Interviewer: A lone tyrosine sits among the charged helices of our target, the Protein Tlp homolog from Bacillota.

The target sequence is: MAKPDNRADNEVHLQNHIDHTLANLREAEDYLDDHADEIPSDEKQAIEAKNDRRKSSINAFIAEKKDEARR

The starting antibody Fv is: VH: EVQLVQSGAEVKKPGSSVKVSCKASGGIFSYLAISWVRQAPGQGLEWMGVIRISRGTINYAQKFQGRVTITADESTSTAYMELSSLRSEDTAVYYCARGPAFAQYDFGFIYWGQGTLVTVSS VL: NFMLTQPHSVSESPGKTVTISCTRSSGRIISAEVQWYQQRPGSAPTTVIYDNSVRPSGVPDRFSGSIDSSSNSASLTISGLKTEDEADYYCQSADIDKNLVVFGGGTKLTVL

A model of the two together, with the target as the first chain:
């Protein structure tokens, strides 16, 4: 029995993940640009650390999406 | 300093409503997303809904759709959760919680309120 | 929507290591970040892991979080167990497309 081909479905899910992560990153960068000296330092540090992770995740998802497209 | 401070415990009769408050300090209130989570005695955590204040968007868990209303007042930096048509199984501790400021697709919590016990008894 | 399944209880001796699993029933675990909350009796939850593996300030480094995409699960690992680690632990994730938060059922950790 042939398995369903879900490569297009995976690619759409990966693209959605990339798009959501980029939106979160941009919004958090704008927030910091506008308000960093108005928020508690522990919150600022948490947002900065999460943005670093978002950047790394975006690169990993892009690489995985390219892999899925070649299959 | 980030704090979420909730209103005090309430005793309610079946069929009535309760409105719990959550005053947020730290950060900029309009950029917050405030979730409400409840826990019945001896039970696990149950998400009720979220308000994203600057976006003006509200999402409810299906179980509470039609009975819960989540609102916010920017002038007092306070979010509210109102649960109507109370039943005895609504007896629970109600928490507000939030993550880092403003991220549309971020649903994690870093900060929790102290909890508000709501007892529904005749 | 999906469920997050945790063991009902786990136990281990002081000084040892325990791992609590959190398995996602449908969709992929990597679709959203996983958080872990600790709740001691009579207290509000506190966050011990957010964003899959990040410890908030003040959380001891003996707490760690990980994701295993092949088993579609997340794990909380607590090494060097102490009696104060005895608590309920909840994993949490989200259905981002539906804007919904999902909690696991919780795990009671007993430190013997």
């Amino acid at each position: 029995m042939a398995k369903p081909d879900n490569r297009a479905d995976n690619e759409v899910h990966l693209q959605n993940h990339i798009d959501h992560t980029l939106a979160n990153l941009r919004e958090a960068e704008d927030y910091l640009d506008d308000h960093a000296d108005e928020i508690p330092s522990d919150e600022k540090q948490a947002i900065e650390a999460k943005n670093d992770r978002r950047k790394s995740s975006i690169n990993a998802f892009i690489a995985e999406k390219k892999d899925e497209a070649r299959r | 300093e980030v704090q979420l401070v909730q209103s005090g415990a309430e005793v309610k009769k079946p069929g009535s409503s309760v409105k719990v408050s959550c005053k947020a300090s730290g950060g900029i209130f309009s950029y917050l997303a405030i979730s409400w989570v409840r826990q019945a005695p001896g039970q696990g955590l149950e998400w009720m809904g979220v308000i994203r204040i600057s976006r003006g968007t509200i999402n409810y868990a299906q179980k509470f759709q039609g009975r819960v209303t989540i609102t916010a007042d920017e002038s007092t930096s306070t979010a509210y959760m109102e649960l109507s048509s109370l039943r005895s199984e609504d007896t629970a501790v109600y928490y507000c919680a939030r993550g880092p400021a403003f991220a549309q697709y971020d649903f994690g919590f870093i900060y929790w309120g102290q909890g508000t016990l709501v007892t529904v008894s005749s | 929507n999906f469920m997050l399944t945790q063991p009902h209880s786990v136990s281990e001796s002081p000084g040892k290591t325990v791992t609590i699993s959190c398995t996602r029933s449908s969709g992929r675990i990597i679709s959203a970040e996983v958080q872990w909350y600790q709740q001691r009796p009579g207290s509000a939850p506190t966050t011990v892991i957010y964003d899959n593996s990040v410890r908030p300030s003040g959380v001891p480094d003996r707490f760690s979080g990980s994701i295993d995409s092949s088993s579609n699960s997340a794990s909380l690992t607590i090494s060097g167990l102490k009696t104060e680690d005895e608590a309920d632990y909840y994993c949490q994730s989200a259905d981002i497309d539906k804007n919904l938060v999902v909690f696991g059922g919780g795990t009671k950790l007993t430190v013997l």

How should I read the comparisons?

Designer: Every structure and effect on binding here comes from a prediction model, not from an experiment. Each variant is compared with the baseline, the best design so far. Numbering is sequential along each chain, so that tyrosine is target Y31, distinct from the antibody's VH Y31.

Interviewer: What does VH R55→K + VH Q104→W do?

Designer: Predicted binding is about the same. Lysine keeps the salt bridge to target E27. Tryptophan loses glutamine's backbone hydrogen bonds with target N24 and E27, while VH F102 gains contact with target A28, perhaps compensating.

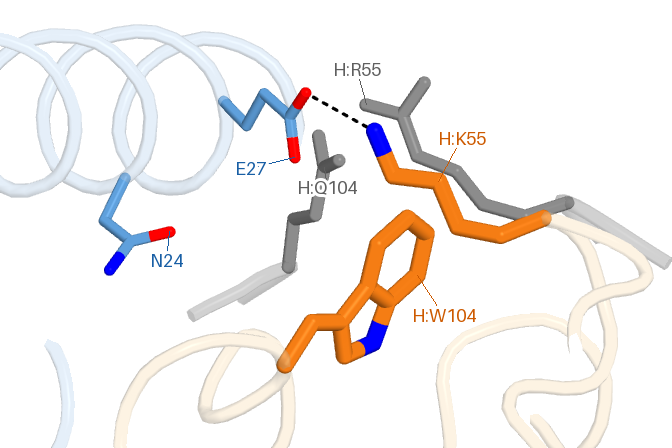
VH R55→K + VH Q104→W near target N24 and E27, with old side chains gray, new ones orange and target residues blue. These views use one predicted model apiece and draw its polar contacts as dashes; the text goes by what most predictions agree on, which may be fewer bonds.

Interviewer: And VH R98→D?

Designer: It is predicted to bind worse. Arginine only grazes target E43, but an aspartate there may repel that glutamate. The variant has no reliable pose, so the explanation is tentative.

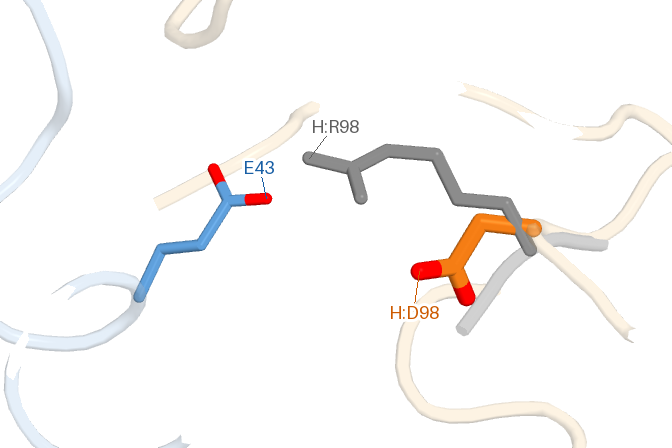
VH R98→D near target E43, with the variant laid onto the baseline's pose.

Interviewer: What about VH I28→E + VL S31→H?

Designer: Predicted affinity holds level. Glutamate trades packing on target Y31 and H35 for a backbone hydrogen bond with that tyrosine, and sits near the like charge of target E38. Histidine keeps the backbone bond with target H17 and adds packing on target H13. Gains and losses may cancel.

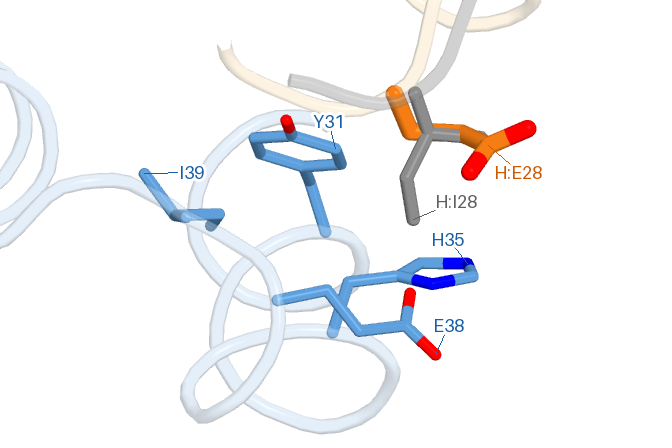
VH I28→E beside target Y31, H35, E38 and I39.

Interviewer: How does VH R55→Y fare?

Designer: The calculation has no clear preference. A hydrogen bond replaces the salt bridge to target E27, suggesting that positive charge is dispensable here.

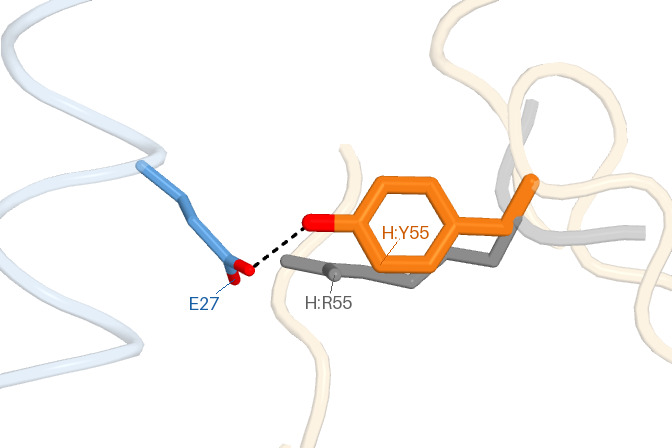
VH R55→Y beside target E27.

Interviewer: And VH R55→K alone?

Designer: Predicted binding is essentially unchanged. The salt bridge to target E27 survives. Elsewhere, VH I28 gains contacts with target Y31 and E38, but VH Y31 loses its hydrogen bond to target H35, and VH E1 nears the similarly charged target D42.

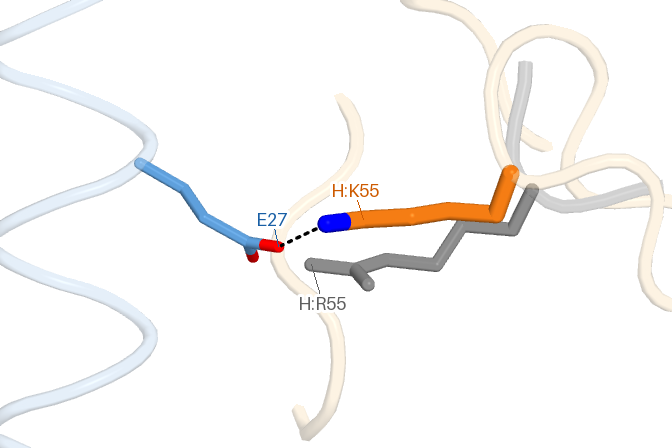
VH R55→K beside target E27.

Interviewer: What happens with VH Y31→N?

Designer: It is predicted to bind about equally well. Asparagine still rests against target Y31, but the packing and hydrogen bond with target H35 disappear and the pose shifts. The contacts don't explain why this costs so little.

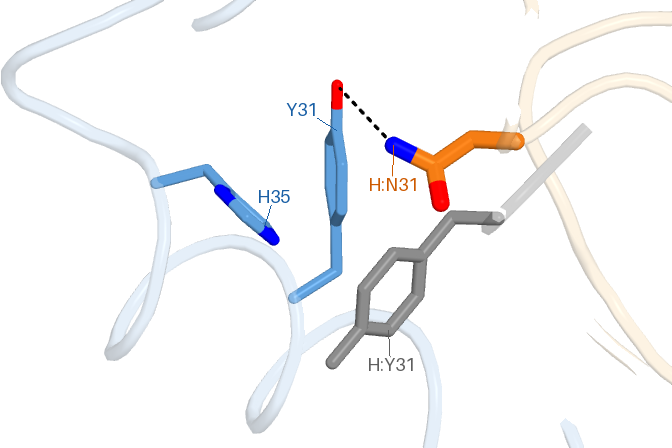
VH Y31→N with target Y31 and H35.

Interviewer: And VH Y31→F?

Designer: Predicted affinity stays about the same. The ring still lies against target Y31 and H35, and VH I28 picks up target E38. The missing hydroxyl and its hydrogen bond appear expendable.

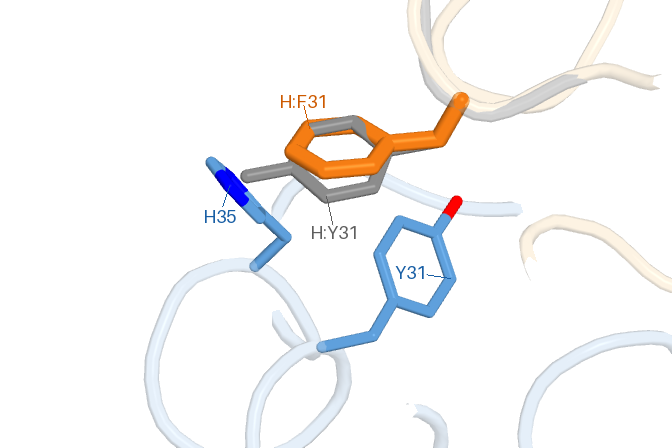
VH Y31→F with target Y31 and H35.

Interviewer: What about VH P100→Y?

Designer: Predicted binding is stronger, and this becomes the baseline. Proline hardly reaches target E43, whereas tyrosine packs against target E43 and A46. VH I28 also gains contact with target E38. The larger ring plausibly covers helix surface that proline leaves open.

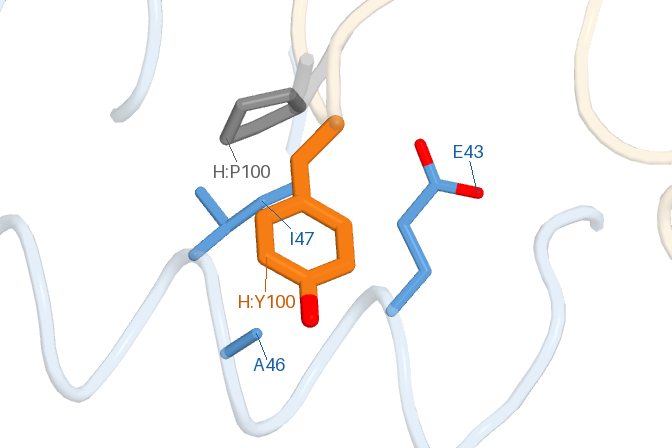
VH P100→Y with target E43, A46 and I47.

Interviewer: How does VL V54→I compare?

Designer: There is no real change in predicted binding. Either side chain leans on target R53, so the extra carbon seems to add nothing.

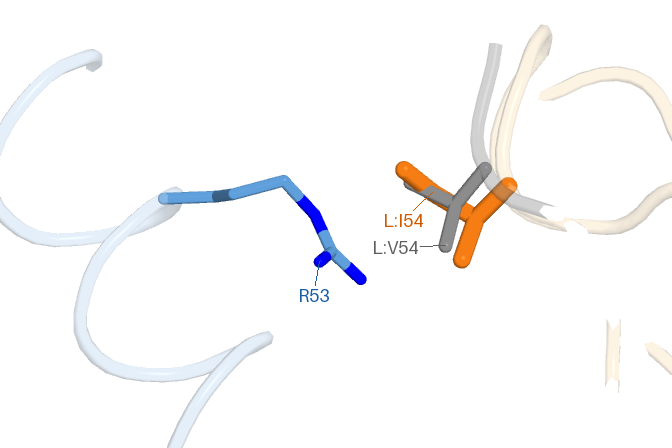
VL V54→I beside target R53.

Interviewer: And VL S31→G + VL D51→T?

Designer: The pair is disfavored by the calculation. Glycine loses the backbone hydrogen bond with target H17. Threonine touches and hydrogen-bonds to target K50, but gives up aspartate's packing and salt bridge with target R53. Losing an acid beside this basic patch is a likely cost, though neither edit is isolated.

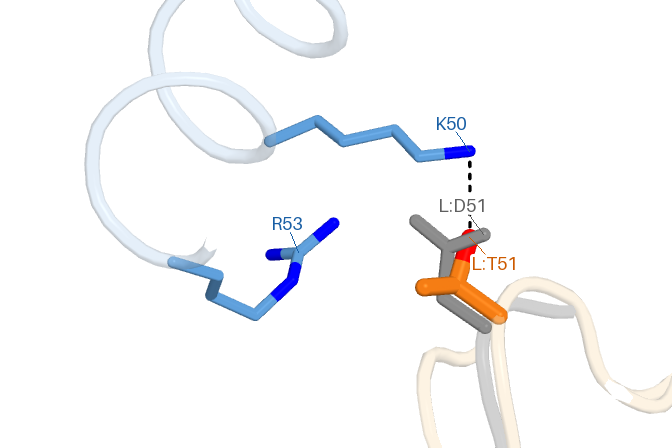
VL D51→T with target K50 and R53.

Interviewer: What does VL A32→N do?

Designer: Predicted affinity is much the same. Alanine only brushes target H17, and asparagine finds no lasting partner. Hydrogen bonds from VH Y31 to target H35 and from VL I30 to target H17 drop out, apparently at little cost.

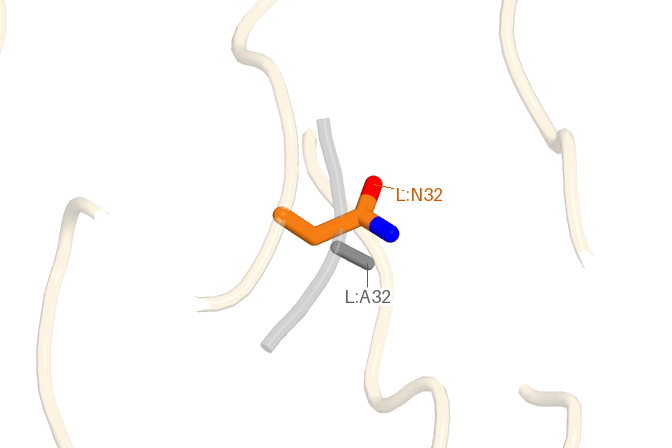
VL A32→N, with no target residue close enough to draw.

Interviewer: And VH Y100→S + VL D51→E?

Designer: Predicted affinity decreases. Serine gives up the packing on target E43 and A46. Glutamate forms salt bridges with target K50 and R53, and VH G27 and F102 gain contacts. I suspect the missing ring, which fits the VH P100→Y result, but the longer acid could contribute.

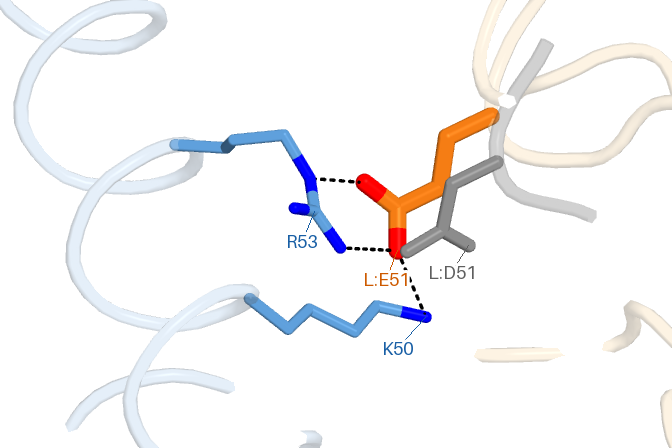
VL D51→E with target K50 and R53.

Interviewer: What about VH G27→I?

Designer: The calculation rates it level with the baseline. Both residues merely skim the surface around target Y31 and P40, so the added bulk finds no firm contact.

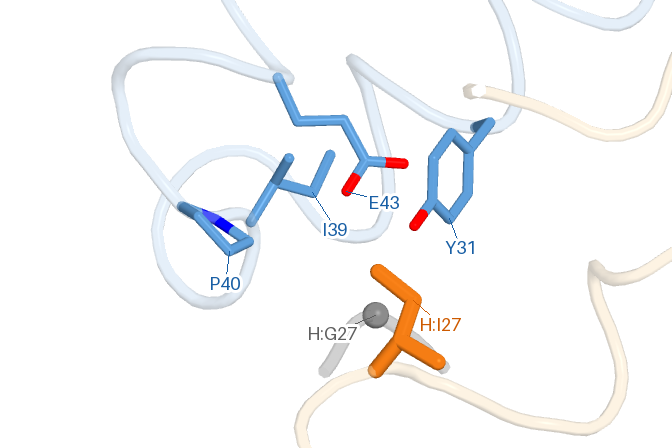
VH G27→I near target Y31, I39, P40 and E43.

Interviewer: How does VH A103→K fare?

Designer: Predicted binding is weaker. Alanine sits against target N24, while lysine packs on target E27 and forms a salt bridge with it. VH R55 loses its own bridge to that glutamate, and VH Y105 leaves target H20. Despite gains at VH A101 and F102, the long side chain seems to displace more than it adds.

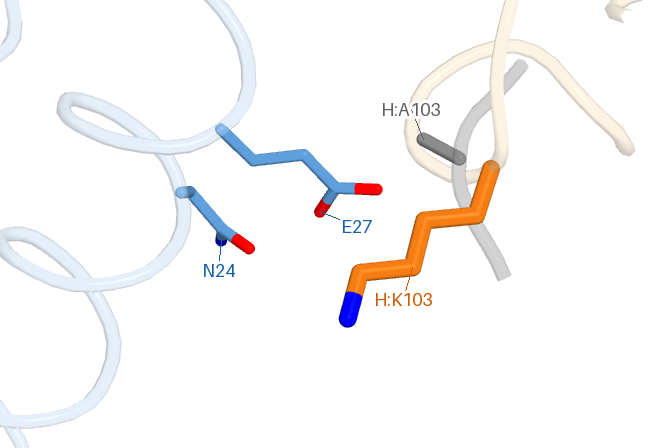
VH A103→K near target N24 and E27, with the old binder laid onto the new pose.

Interviewer: And VH R98→P + VH G99→F?

Designer: This variant is predicted to bind worse. The salt bridge that arginine makes to target E43 in this baseline disappears, and neither new residue holds a contact. The pose shifts, with VH F102 reaching target Y31 and I47 while VH Y100 leaves target A46. Adding proline and removing glycine both restrict the backbone, so either might reshape the loop.

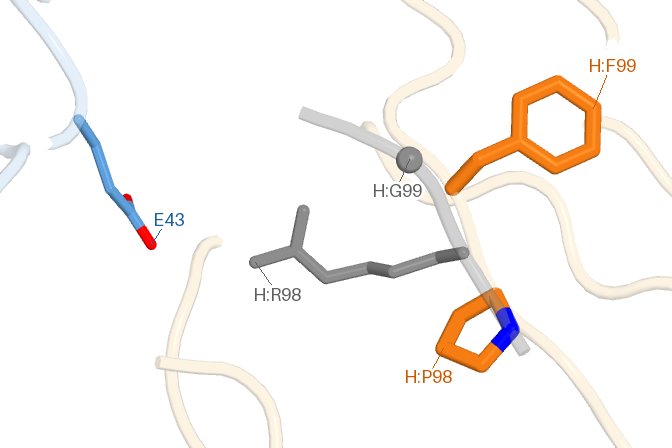
VH R98→P + VH G99→F near target E43.

Interviewer: What happens with VL I30→G?

Designer: Predicted binding hardly moves. The backbone hydrogen bond with target H17 fades to a glancing contact, suggesting that it contributes little.

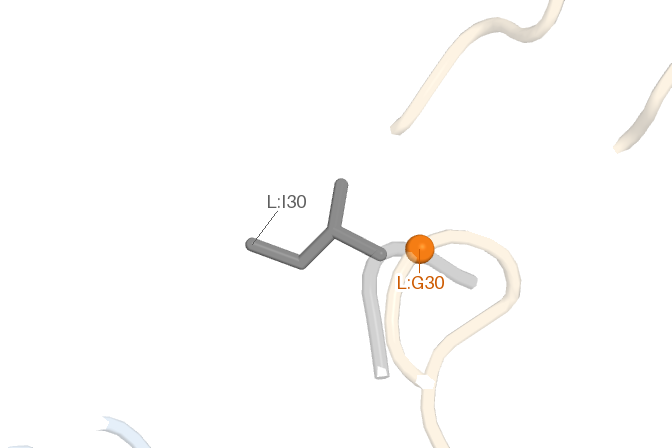
VL I30→G, with no target residue close enough to draw.

Interviewer: And VH F102→A?

Designer: Predicted affinity increases greatly, making this the baseline. Phenylalanine packs on target E27. Alanine keeps that contact, adds target Y31 and makes a backbone-to-backbone hydrogen bond with target A28. Backbone bonds also form between VH A101 and target E43 and between VH I28 and target Y31, and VH V2 meets target P40.

The smaller residue probably lets CDR-H3 settle closer to the helices. That appears to outweigh the loss of VH A103's packing on target N24 and of hydrogen bonds to target H35 and H17.

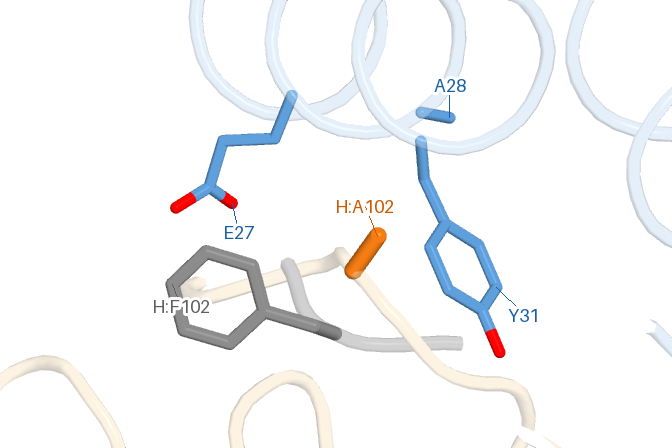
VH F102→A with target E27, A28 and Y31.

Interviewer: What about VL S31→D + VL Y50→E?

Designer: The pair is favored by the calculation and carried forward. Aspartate turns a faint contact with target H17 into a backbone hydrogen bond. Glutamate replaces a framework tyrosine that has no stable partner, and forms salt bridges with target K50 and R53, while VL D51 lets go of that lysine. VH Y31 regains its bond to target H35, and VH Y111 meets target E43. Better charge matching is a plausible reason, but the credit cannot be split between the edits.

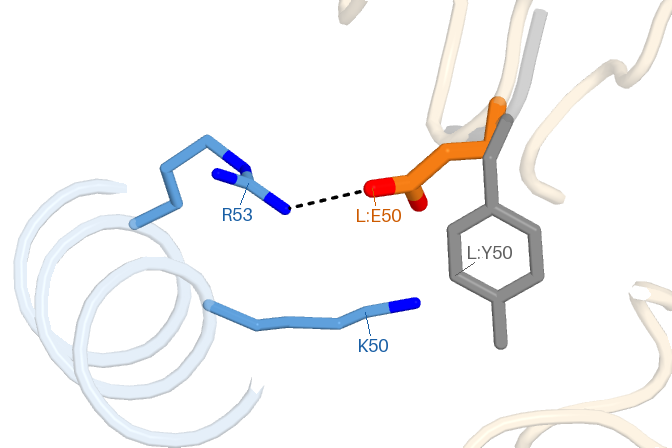
VL Y50→E with target K50 and R53.

Interviewer: Which design comes out best overall?

Designer: The one carrying VH P100→Y + VH F102→A + VL S31→D + VL Y50→E. It is predicted to bind far better than the start, with a confidently modelled interface.

Its sequence is: VH: EVQLVQSGAEVKKPGSSVKVSCKASGGIFSYLAISWVRQAPGQGLEWMGVIRISRGTINYAQKFQGRVTITADESTSTAYMELSSLRSEDTAVYYCARGYAAAQYDFGFIYWGQGTLVTVSS VL: NFMLTQPHSVSESPGKTVTISCTRSSGRIIDAEVQWYQQRPGSAPTTVIEDNSVRPSGVPDRFSGSIDSSSNSASLTISGLKTEDEADYYCQSADIDKNLVVFGGGTKLTVL

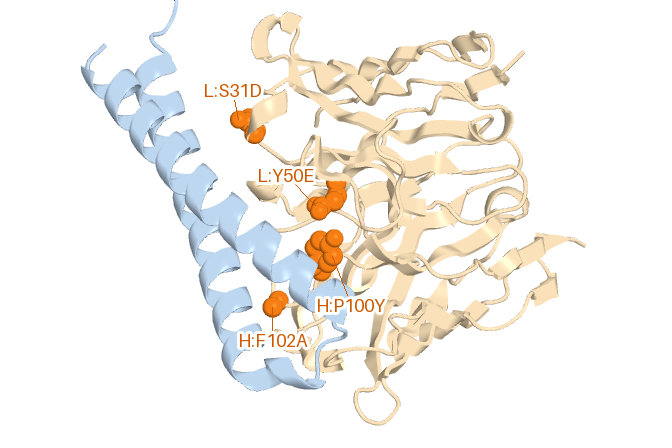
The whole final complex, with the target pale blue, the binder pale orange and side chains that differ from the start as orange spheres.

Interviewer: So what does this target want from a binder?

Designer: The predictions favor a CDR-H3 fitted closely to the helices. That means tyrosine at VH 100 against target E43, A46 and I47, a small residue at VH 102 beside target E27, A28 and Y31, and arginine at VH 98 paired with target E43. They also favor acids facing target K50 and R53, supplied here by VL E33, E50 and D51 and VH D106. VH 31 and 55 tolerate several side chains.

The calculations argue against phenylalanine at VH 102, lysine at VH 103 and aspartate at VH 98. With less certainty, because the evidence comes from paired edits, they also argue against stiffening the base of CDR-H3 or removing the acid at VL 51.